The target was a glutaredoxin domain-containing protein from the Nitrospinae/Tectomicrobia group: MPYEIEVYTTNPCPYCLAAKNLLQKRGLQWKEHLVFGGTPEWAAMMKRTSAKTVPQVFVNGQLIGGFPELAAFDKEGKLQKLNI

The starting binder was a nanobody: QVQLQESGGGLVQPGGSLRLSCAASGFTFSDYDMSWVRQAPGEGREWVSYINWSGTTKYYADSVKGRFTIARDNVKNTLYLLMDSLKSDDTAVYYCARMRYEFLPYSTRIEMDVWGQGTQVTVSS

Folding the sequences together gives this model.
């Protein structure tokens, strides 16, 4: 079944890299939204998440959160289930 | 007291060039990353370019890559945007903005906490 992952990132951002590395380790693909303050993508991220921080991860349109939440999601086996 | 003041905008024909300047005062300019952001009439703000504090790292929006160059002079406390091959789609008010990145455990907070008043760029035949 197809899945959709979106990641909001910026540069520089160490934990944005950590989030992408985790997804890559699981063989997943994602759409990356590169955000900088004052841009439509940044405003959209704030609206969807109520957050001013990156990374922010969505799986099938549902906000998972930042890197700790993604790591917890993975620890529960939920990222591997997306490939099934 | 903390101020950013843009200048160098104007009316230009398509294919023309402009250099925008952003004069910084009231803070240590060389401690801060900076961005250019533009806003066309009736539209949201669009990020254009970023430069880090030392000027060694630069990023550009896809819409301006290869045509615009960001630069800074930390001795003169001035940010620049060199715009070449201008198109009608580049018509906007251009703002410089001071960036604040805060590296937190597990995340990065992003803010633009100081803005200039803007300078108008109009590209019309």
């Amino acid at each position: 079944m197809p899945y959709e992952i979106e990641v909001y990132t910026t540069n520089p951002c160490p934990y944005c890299l950590a989030a992408k590395n985790l997804l890559q380790k699981r063989g997943l693909q994602w759409k990356e939204h590169l955000v900088f303050g004052g841009t439509p993508e940044w405003a959209a991220m704030m609206k969807r998440t109520s957050a001013k921080t990156v990374p922010q991860v969505f799986v099938n349109g549902q906000l998972i959160g930042g890197f700790p939440e993604l790591a917890a999601f993975d620890k529960e086996g939920k990222l591997q289930k997306l490939n099934i | 007291q903390v101020q950013l003041q843009e200048s160098g905008g104007g009316l230009v024909q398509p294919g023309g060039s402009l250099r925008l300047s952003c004069a910084a005062s009231g803070f240590t300019f060389s401690d801060y990353d900076m961005s250019w952001v533009r806003q066309a009439p009736g539209e949201g703000r669009e990020w254009v370019s970023y430069i880090n504090w030392s000027g060694t790292t630069k990023y550009y929006a896809d819409s301006v890559k290869g045509r615009f160059t960001i630069a800074r002079d930390n001795v003169k406390n001035t940010l620049y945007l060199l715009m070449d091959s201008l198109k009608s789609d580049d018509t906007a008010v251009y703002y410089c903005a001071r960036m604040r990145y805060e590296f937190l455990p597990y995340s990065t907070r992003i803010e633009m906490d100081v803005w200039g008043q803007g300078t108008q760029v109009t590209v019309s035949s």

The site consisted mostly of target loops: Thr10, Pro12 and Cys13, the stretch from Val35 to Thr39, and Lys52 to Pro55. Nearby helices contributed Tyr15, Trp42 and Pro68, among others. Numbering runs sequentially along each chain and follows no antibody scheme. Every structure and outcome here came from computational prediction, and none was measured.

Trial 1 introduced M99I in CDR3 and ranked far better than the start. The starting nanobody could not be placed reliably on the target, whereas the mutant docked with Ile99 against target Gly37. Glycine leaves the backbone exposed, and a compact, branched side chain may sit on it more readily than flexible methionine. This design became the incumbent.

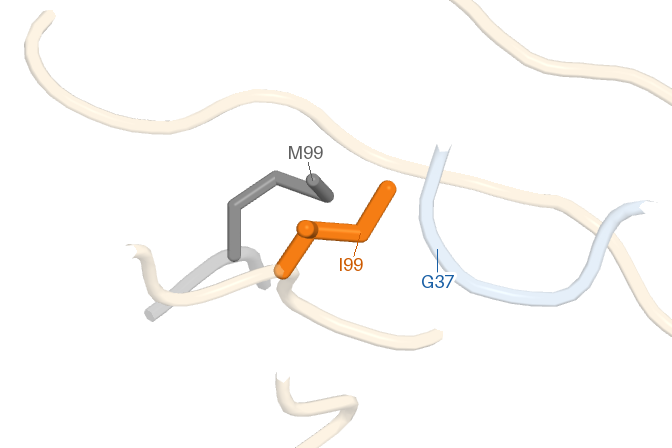
M99I beside target Gly37, with the old side chain gray, the new one orange and the target blue. Only one of the repeated predictions is pictured each time, with dashes for its possible hydrogen bonds; the text goes by what most predictions agree on, which may be fewer bonds.

Trial 2, S54N+T108V+M112L, ranked better, and all three mutations were kept. Val108 preserved threonine's backbone hydrogen bond with target Val54 and added packing on Cys13. Leu112 covered target Gly37, Gly38 and Trp42 as methionine had, binder position 54 made no consistent contact, and binder Tyr101 lost its packing on Thr10. Exchanging a hydroxyl for a methyl beside cysteine plausibly helped, though that change was not isolated.

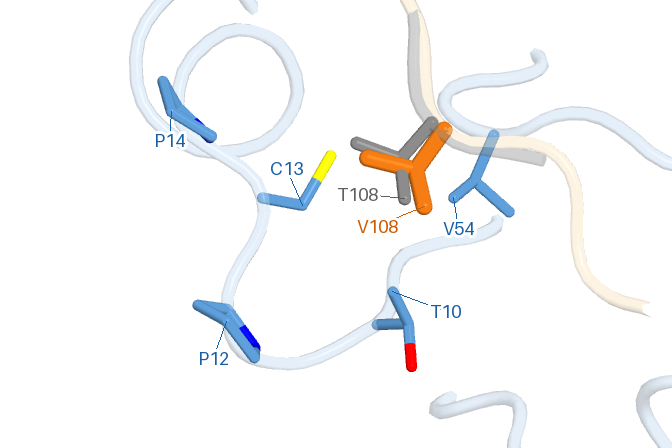
T108V near target Thr10, Cys13 and Val54.

With S35N+P105W+I110W, trial 3 ranked far worse and gave no reliable pose. In the incumbent, Ser35 of CDR1 hydrogen-bonded to the target's Gly37 backbone, Ile110 nestled against Thr10, Val35 and Trp42, and Pro105 only grazed Tyr15. All three replacements were larger, so crowding was a likely cause.

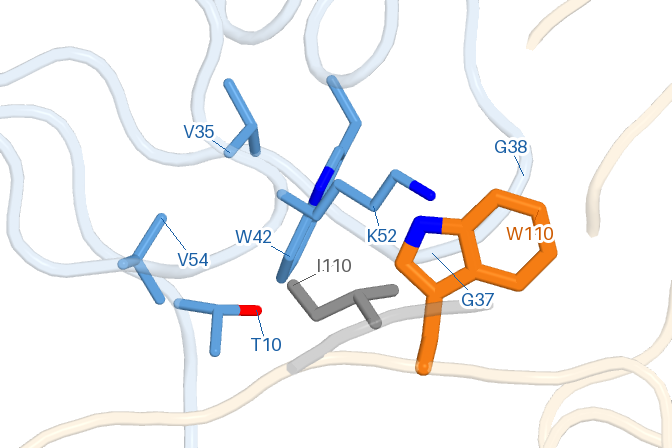
I110W among target Thr10, Val35 and Trp42.

Trial 4 combined D31H+Y101I+E102D, ranked better and became the incumbent. Tyr101 had brushed target Thr10, Phe36 and Gly37, but none of the new residues touched the target consistently. Elsewhere, binder Val108 gained packing on Thr10. Removing the ring may have let CDR3 settle, but direct contacts did not explain the gain.

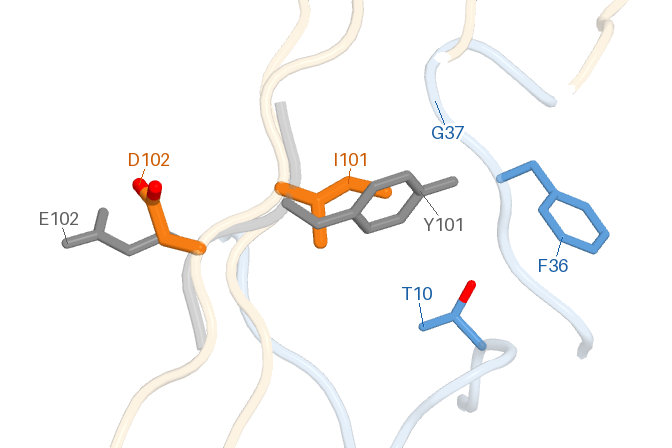
Y101I+E102D with target Thr10, Phe36 and Gly37.

Y59F+Y106F+I110Y ranked far worse in trial 5. Both phenylalanines retained the tyrosines' packing, and Tyr110 hydrogen-bonded to target Thr10 and reached Phe36 and Gly37. However, position 110 lost its backbone bond with target Lys52, binder Ser35 and Ile99 lost their contacts with Gly37, and Glu111 stopped packing on Lys52. The larger residue may have made its new contacts by displacing its neighbours.

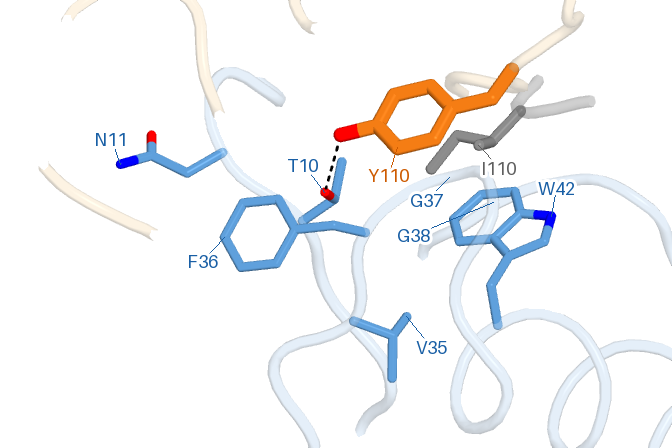
I110Y near target Thr10, Phe36, Gly37 and Trp42.

Trial 6 carried F103R+S107G+V108T and ranked worse. Arg103 gave up phenylalanine's packing on target Pro12, and Gly107 gave up serine's on Thr53. Thr108 held the backbone bond with target Val54 but no longer packed against Thr10 or Cys13. Any of these losses could have contributed.

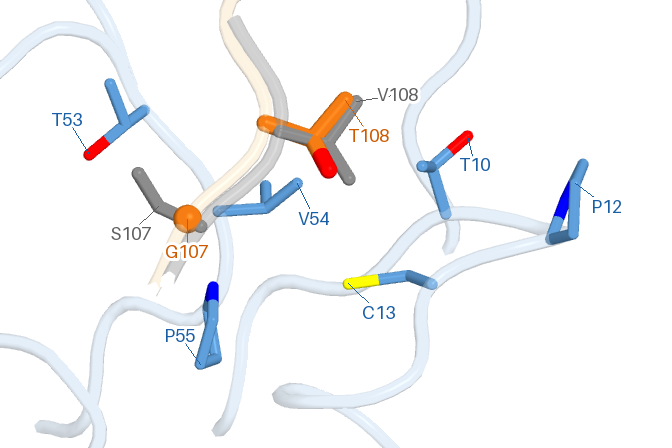
V108T+S107G with target Cys13, Thr53 and Val54.

In trial 7, I101Y+V108S+L112M ranked far worse. The restored Tyr101 touched the target only lightly, and Met112 had the same partners as leucine. Ser108 kept its backbone bond but lost the packing on target Thr10 and Cys13, again suggesting that valine's nonpolar side chain mattered.

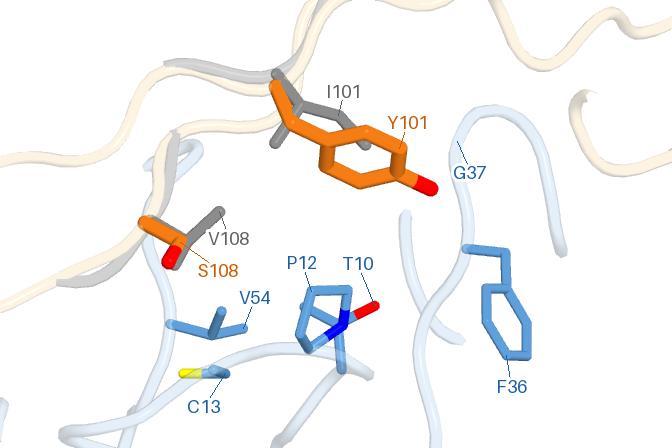
V108S+I101Y with target Thr10, Cys13, Phe36 and Val54.

Trial 8, Y50A+Y59L+R109N, ranked about the same, and the incumbent stayed. Both smaller CDR2 residues still met target Phe36, now joined by binder Asp33, Asn52 and Ile99. Asn109 kept contact with target Thr53 but lost Lys52, and Ser35 lost its bond to Gly37. Repacking around Phe36 may have offset those losses.

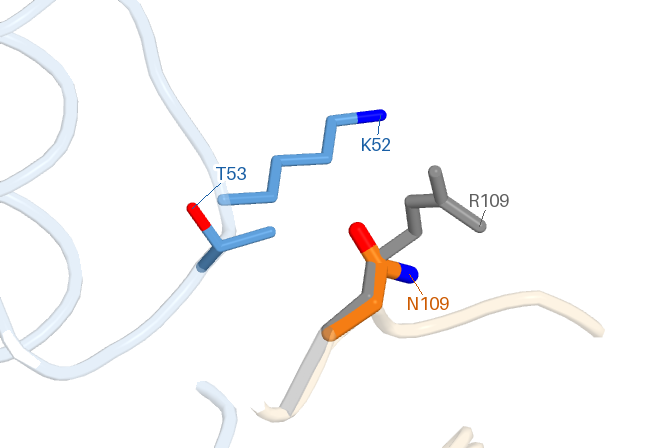
R109N beside target Lys52 and Thr53.

The single mutation L112F ranked worse in trial 9. Phenylalanine lay against target Gly37, Gly38 and Trp42 just as leucine had, so the contacts alone gave no explanation. A rigid ring may fit this stretch of backbone less well than an aliphatic chain.

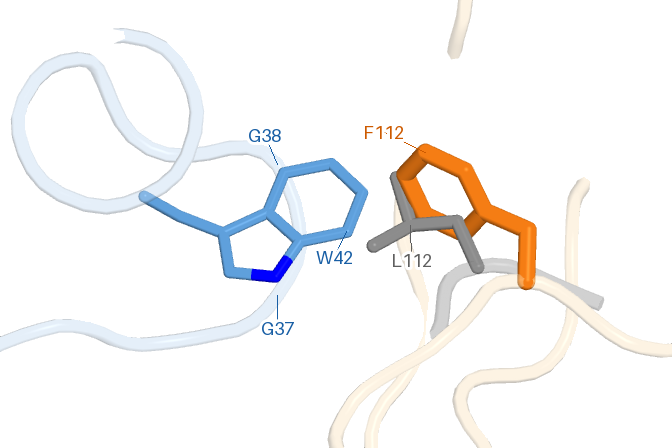
L112F against target Gly37, Gly38 and Trp42.

Trial 10 reversed a charge with R109E, ranked level with the incumbent and was not kept. Glutamate packed against target Lys52 and Thr53 as arginine had. Despite the nearby lysine, charge seemed to matter little at this position.

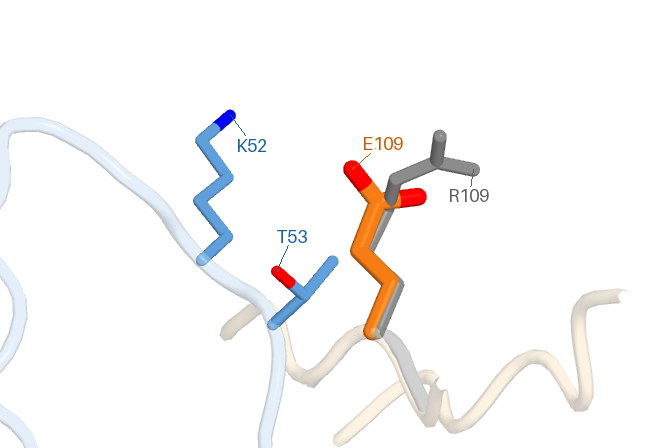
R109E beside target Lys52 and Thr53.

S35F+Y59I+Y106F, in trial 11, ranked far worse, and the nanobody had no dependable placement. The incumbent's Tyr59 had rested on target Phe36, and its Tyr106 on Tyr15 and Pro68. Their replacements remained hydrophobic, whereas Phe35 put a ring where a small hydroxyl had met the Gly37 backbone, making it the likeliest suspect.

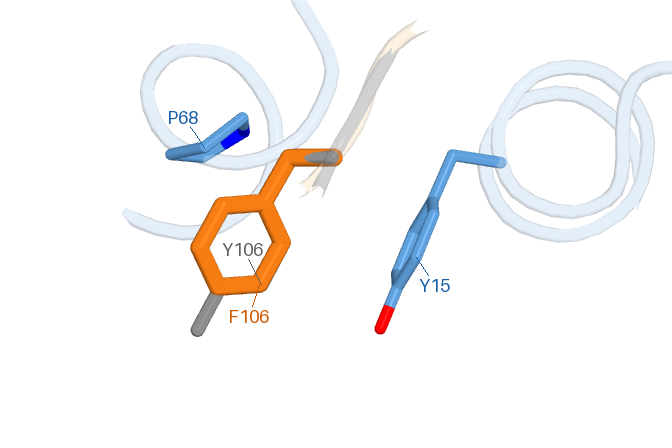
Y106F with target Tyr15 and Pro68.

Trial 12 made Y50I+I99T+V108W and ranked far worse, with no convincing pose. The mutations altered the binder's partners for target Phe36, Gly37 and Cys13 at once. Tryptophan could have overfilled valine's space, and threonine made position 99 more polar, but these effects could not be separated.

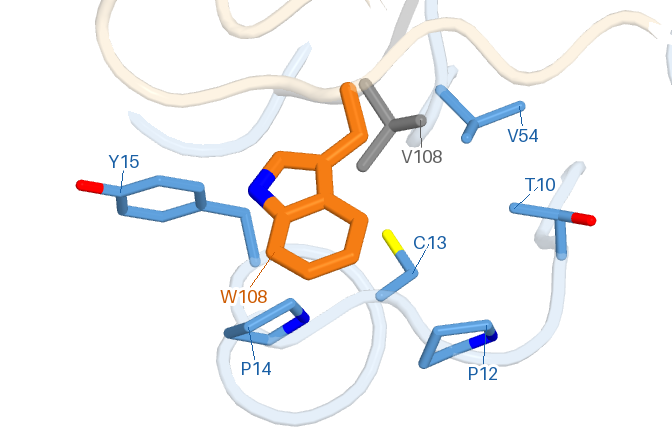
V108W near target Thr10, Cys13, Tyr15 and Val54.

For trial 13, F103L+I110F+E111Y ranked far worse and left the docking uncertain. Tyr111 could not replace glutamate's salt bridge with target Lys52, Leu103 lacked the ring that had covered Pro12, and Phe110 added bulk where isoleucine had met Thr10 and Trp42. Each was a plausible cost.

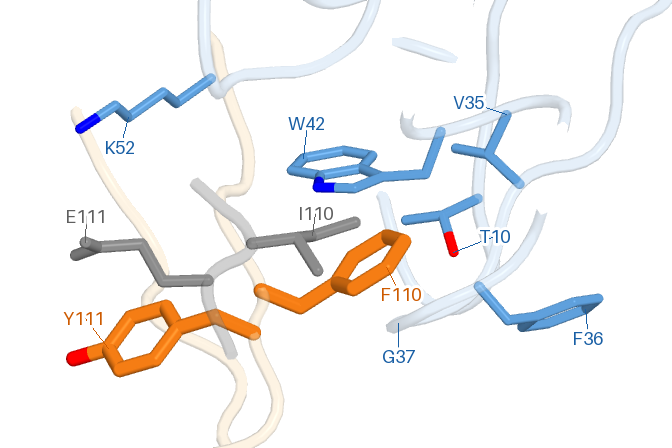
I110F+E111Y with target Thr10, Trp42 and Lys52.

Y106W alone ranked about the same in trial 14, leaving the incumbent in place. Tryptophan lay on target Tyr15 and Pro68, as tyrosine had. This patch apparently had room for a larger ring but offered nothing extra for it.

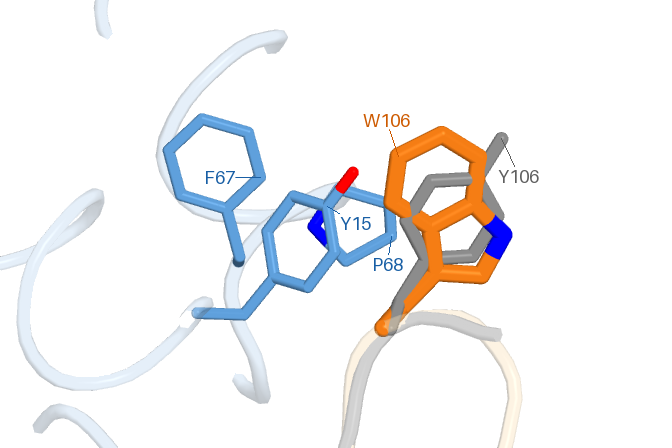
Y106W near target Tyr15, Phe67 and Pro68.

Trial 15, I99L+V108S+L112M, ranked far worse. Leu99 and Met112 kept their predecessors' partners, while Ser108 lost the packing on target Thr10 and Cys13. Binder Phe103 gained contact with Pro14, but Glu111 no longer packed on Lys52. Trial 7 shared V108S+L112M and fared similarly, which implicated that pair, with the clearer contact loss at 108.

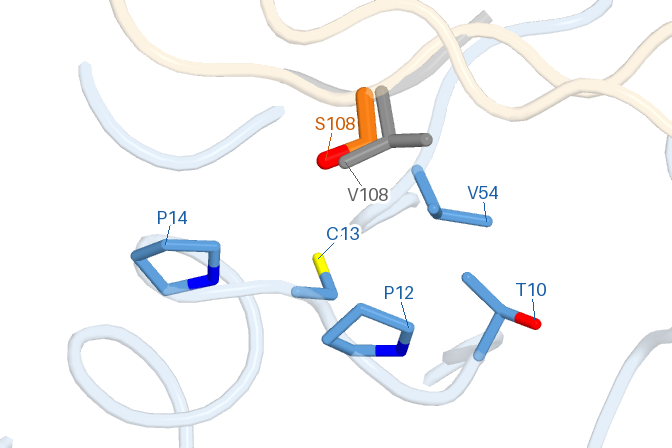
V108S beside target Thr10, Cys13 and Val54.

With S35Y+Y106L+V108S, trial 16 ranked far worse, and no trustworthy pose emerged. Tyr35 brought bulk to the position facing target Gly37, Leu106 removed the ring from Tyr15 and Pro68, and Ser108 shortened the side chain facing Cys13. Crowding and lost packing may have acted together.

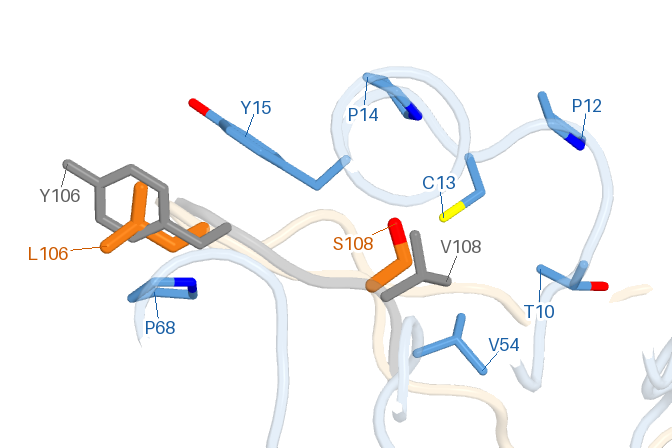
V108S+Y106L with target Cys13, Tyr15, Val54 and Pro68.

Trial 17 introduced Y50F+S107N+I110W, which ranked far worse and could not be docked with confidence. Tyr50 had contacted target Phe36, and Ser107 had contacted Thr53. Position 50 had accepted alanine in trial 8, while every aromatic at 110 accompanied a large drop, so suspicion fell on Trp110 without clearing Asn107.

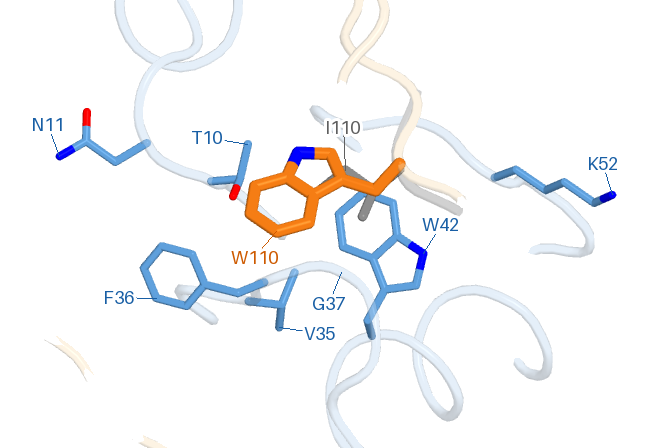
I110W among target Thr10, Phe36, Trp42 and Lys52.

In trial 18, S35V+I99L+E111G ranked far worse and lacked a well-defined pose. Val35 had no hydroxyl for the target's Gly37 backbone, and Leu99 reshaped another partner of that glycine. Gly111 removed the charge that had paired with target Lys52 and may also have loosened CDR3.

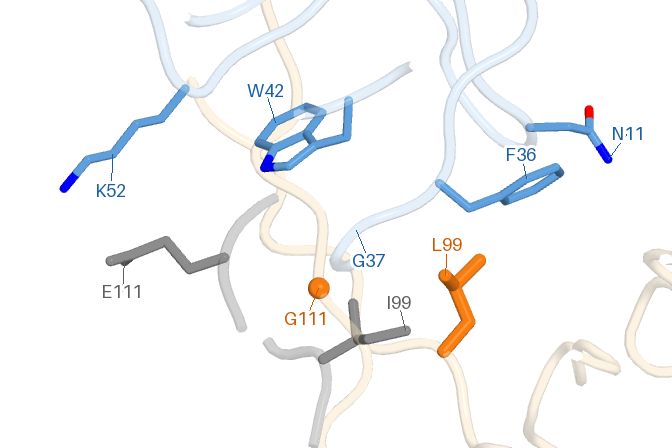
E111G+I99L with target Gly37, Trp42 and Lys52.

The best design came from trial 4 and carried D31H+S54N+M99I+Y101I+E102D+T108V+M112L. It ranked far better than the start, and its interface was predicted with moderate confidence: QVQLQESGGGLVQPGGSLRLSCAASGFTFSHYDMSWVRQAPGEGREWVSYINWNGTTKYYADSVKGRFTIARDNVKNTLYLLMDSLKSDDTAVYYCARIRIDFLPYSVRIELDVWGQGTQVTVSS

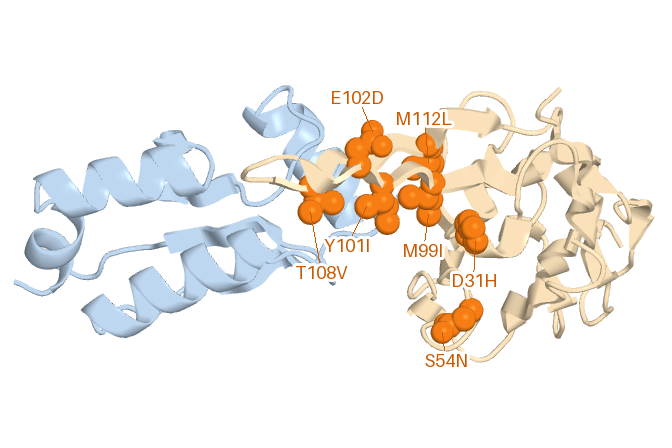
The final complex, with the target pale blue, the binder pale orange and side chains that differ from the start as orange spheres.

The predictions favored a CDR3 that hydrogen-bonded through its backbone at 108 and 110 to target Val54 and Lys52, supported by medium-sized aliphatic side chains. Ile99 belonged on target Gly37, the only gain isolated by a single mutation, with Val108 on Thr10 and Cys13, Ile110 on Thr10 and Trp42, and Leu112 on Gly37, Gly38 and Trp42. Around this core, binder Glu111 paired with Lys52, a small Ser35 reached the Gly37 backbone, Phe103 covered Pro12, and framework Trp47 lay along Gly38 to Pro40.

There was latitude for either charge at binder position 109, for tyrosine or tryptophan at 106, and, in one combination, for smaller residues at 50 and 59 around target Phe36. The predictions disfavored phenylalanine at 112 and, on the evidence of combined mutations only, aromatics at 35 or 110, polar or very large residues at 108, and removal of the acid at 111.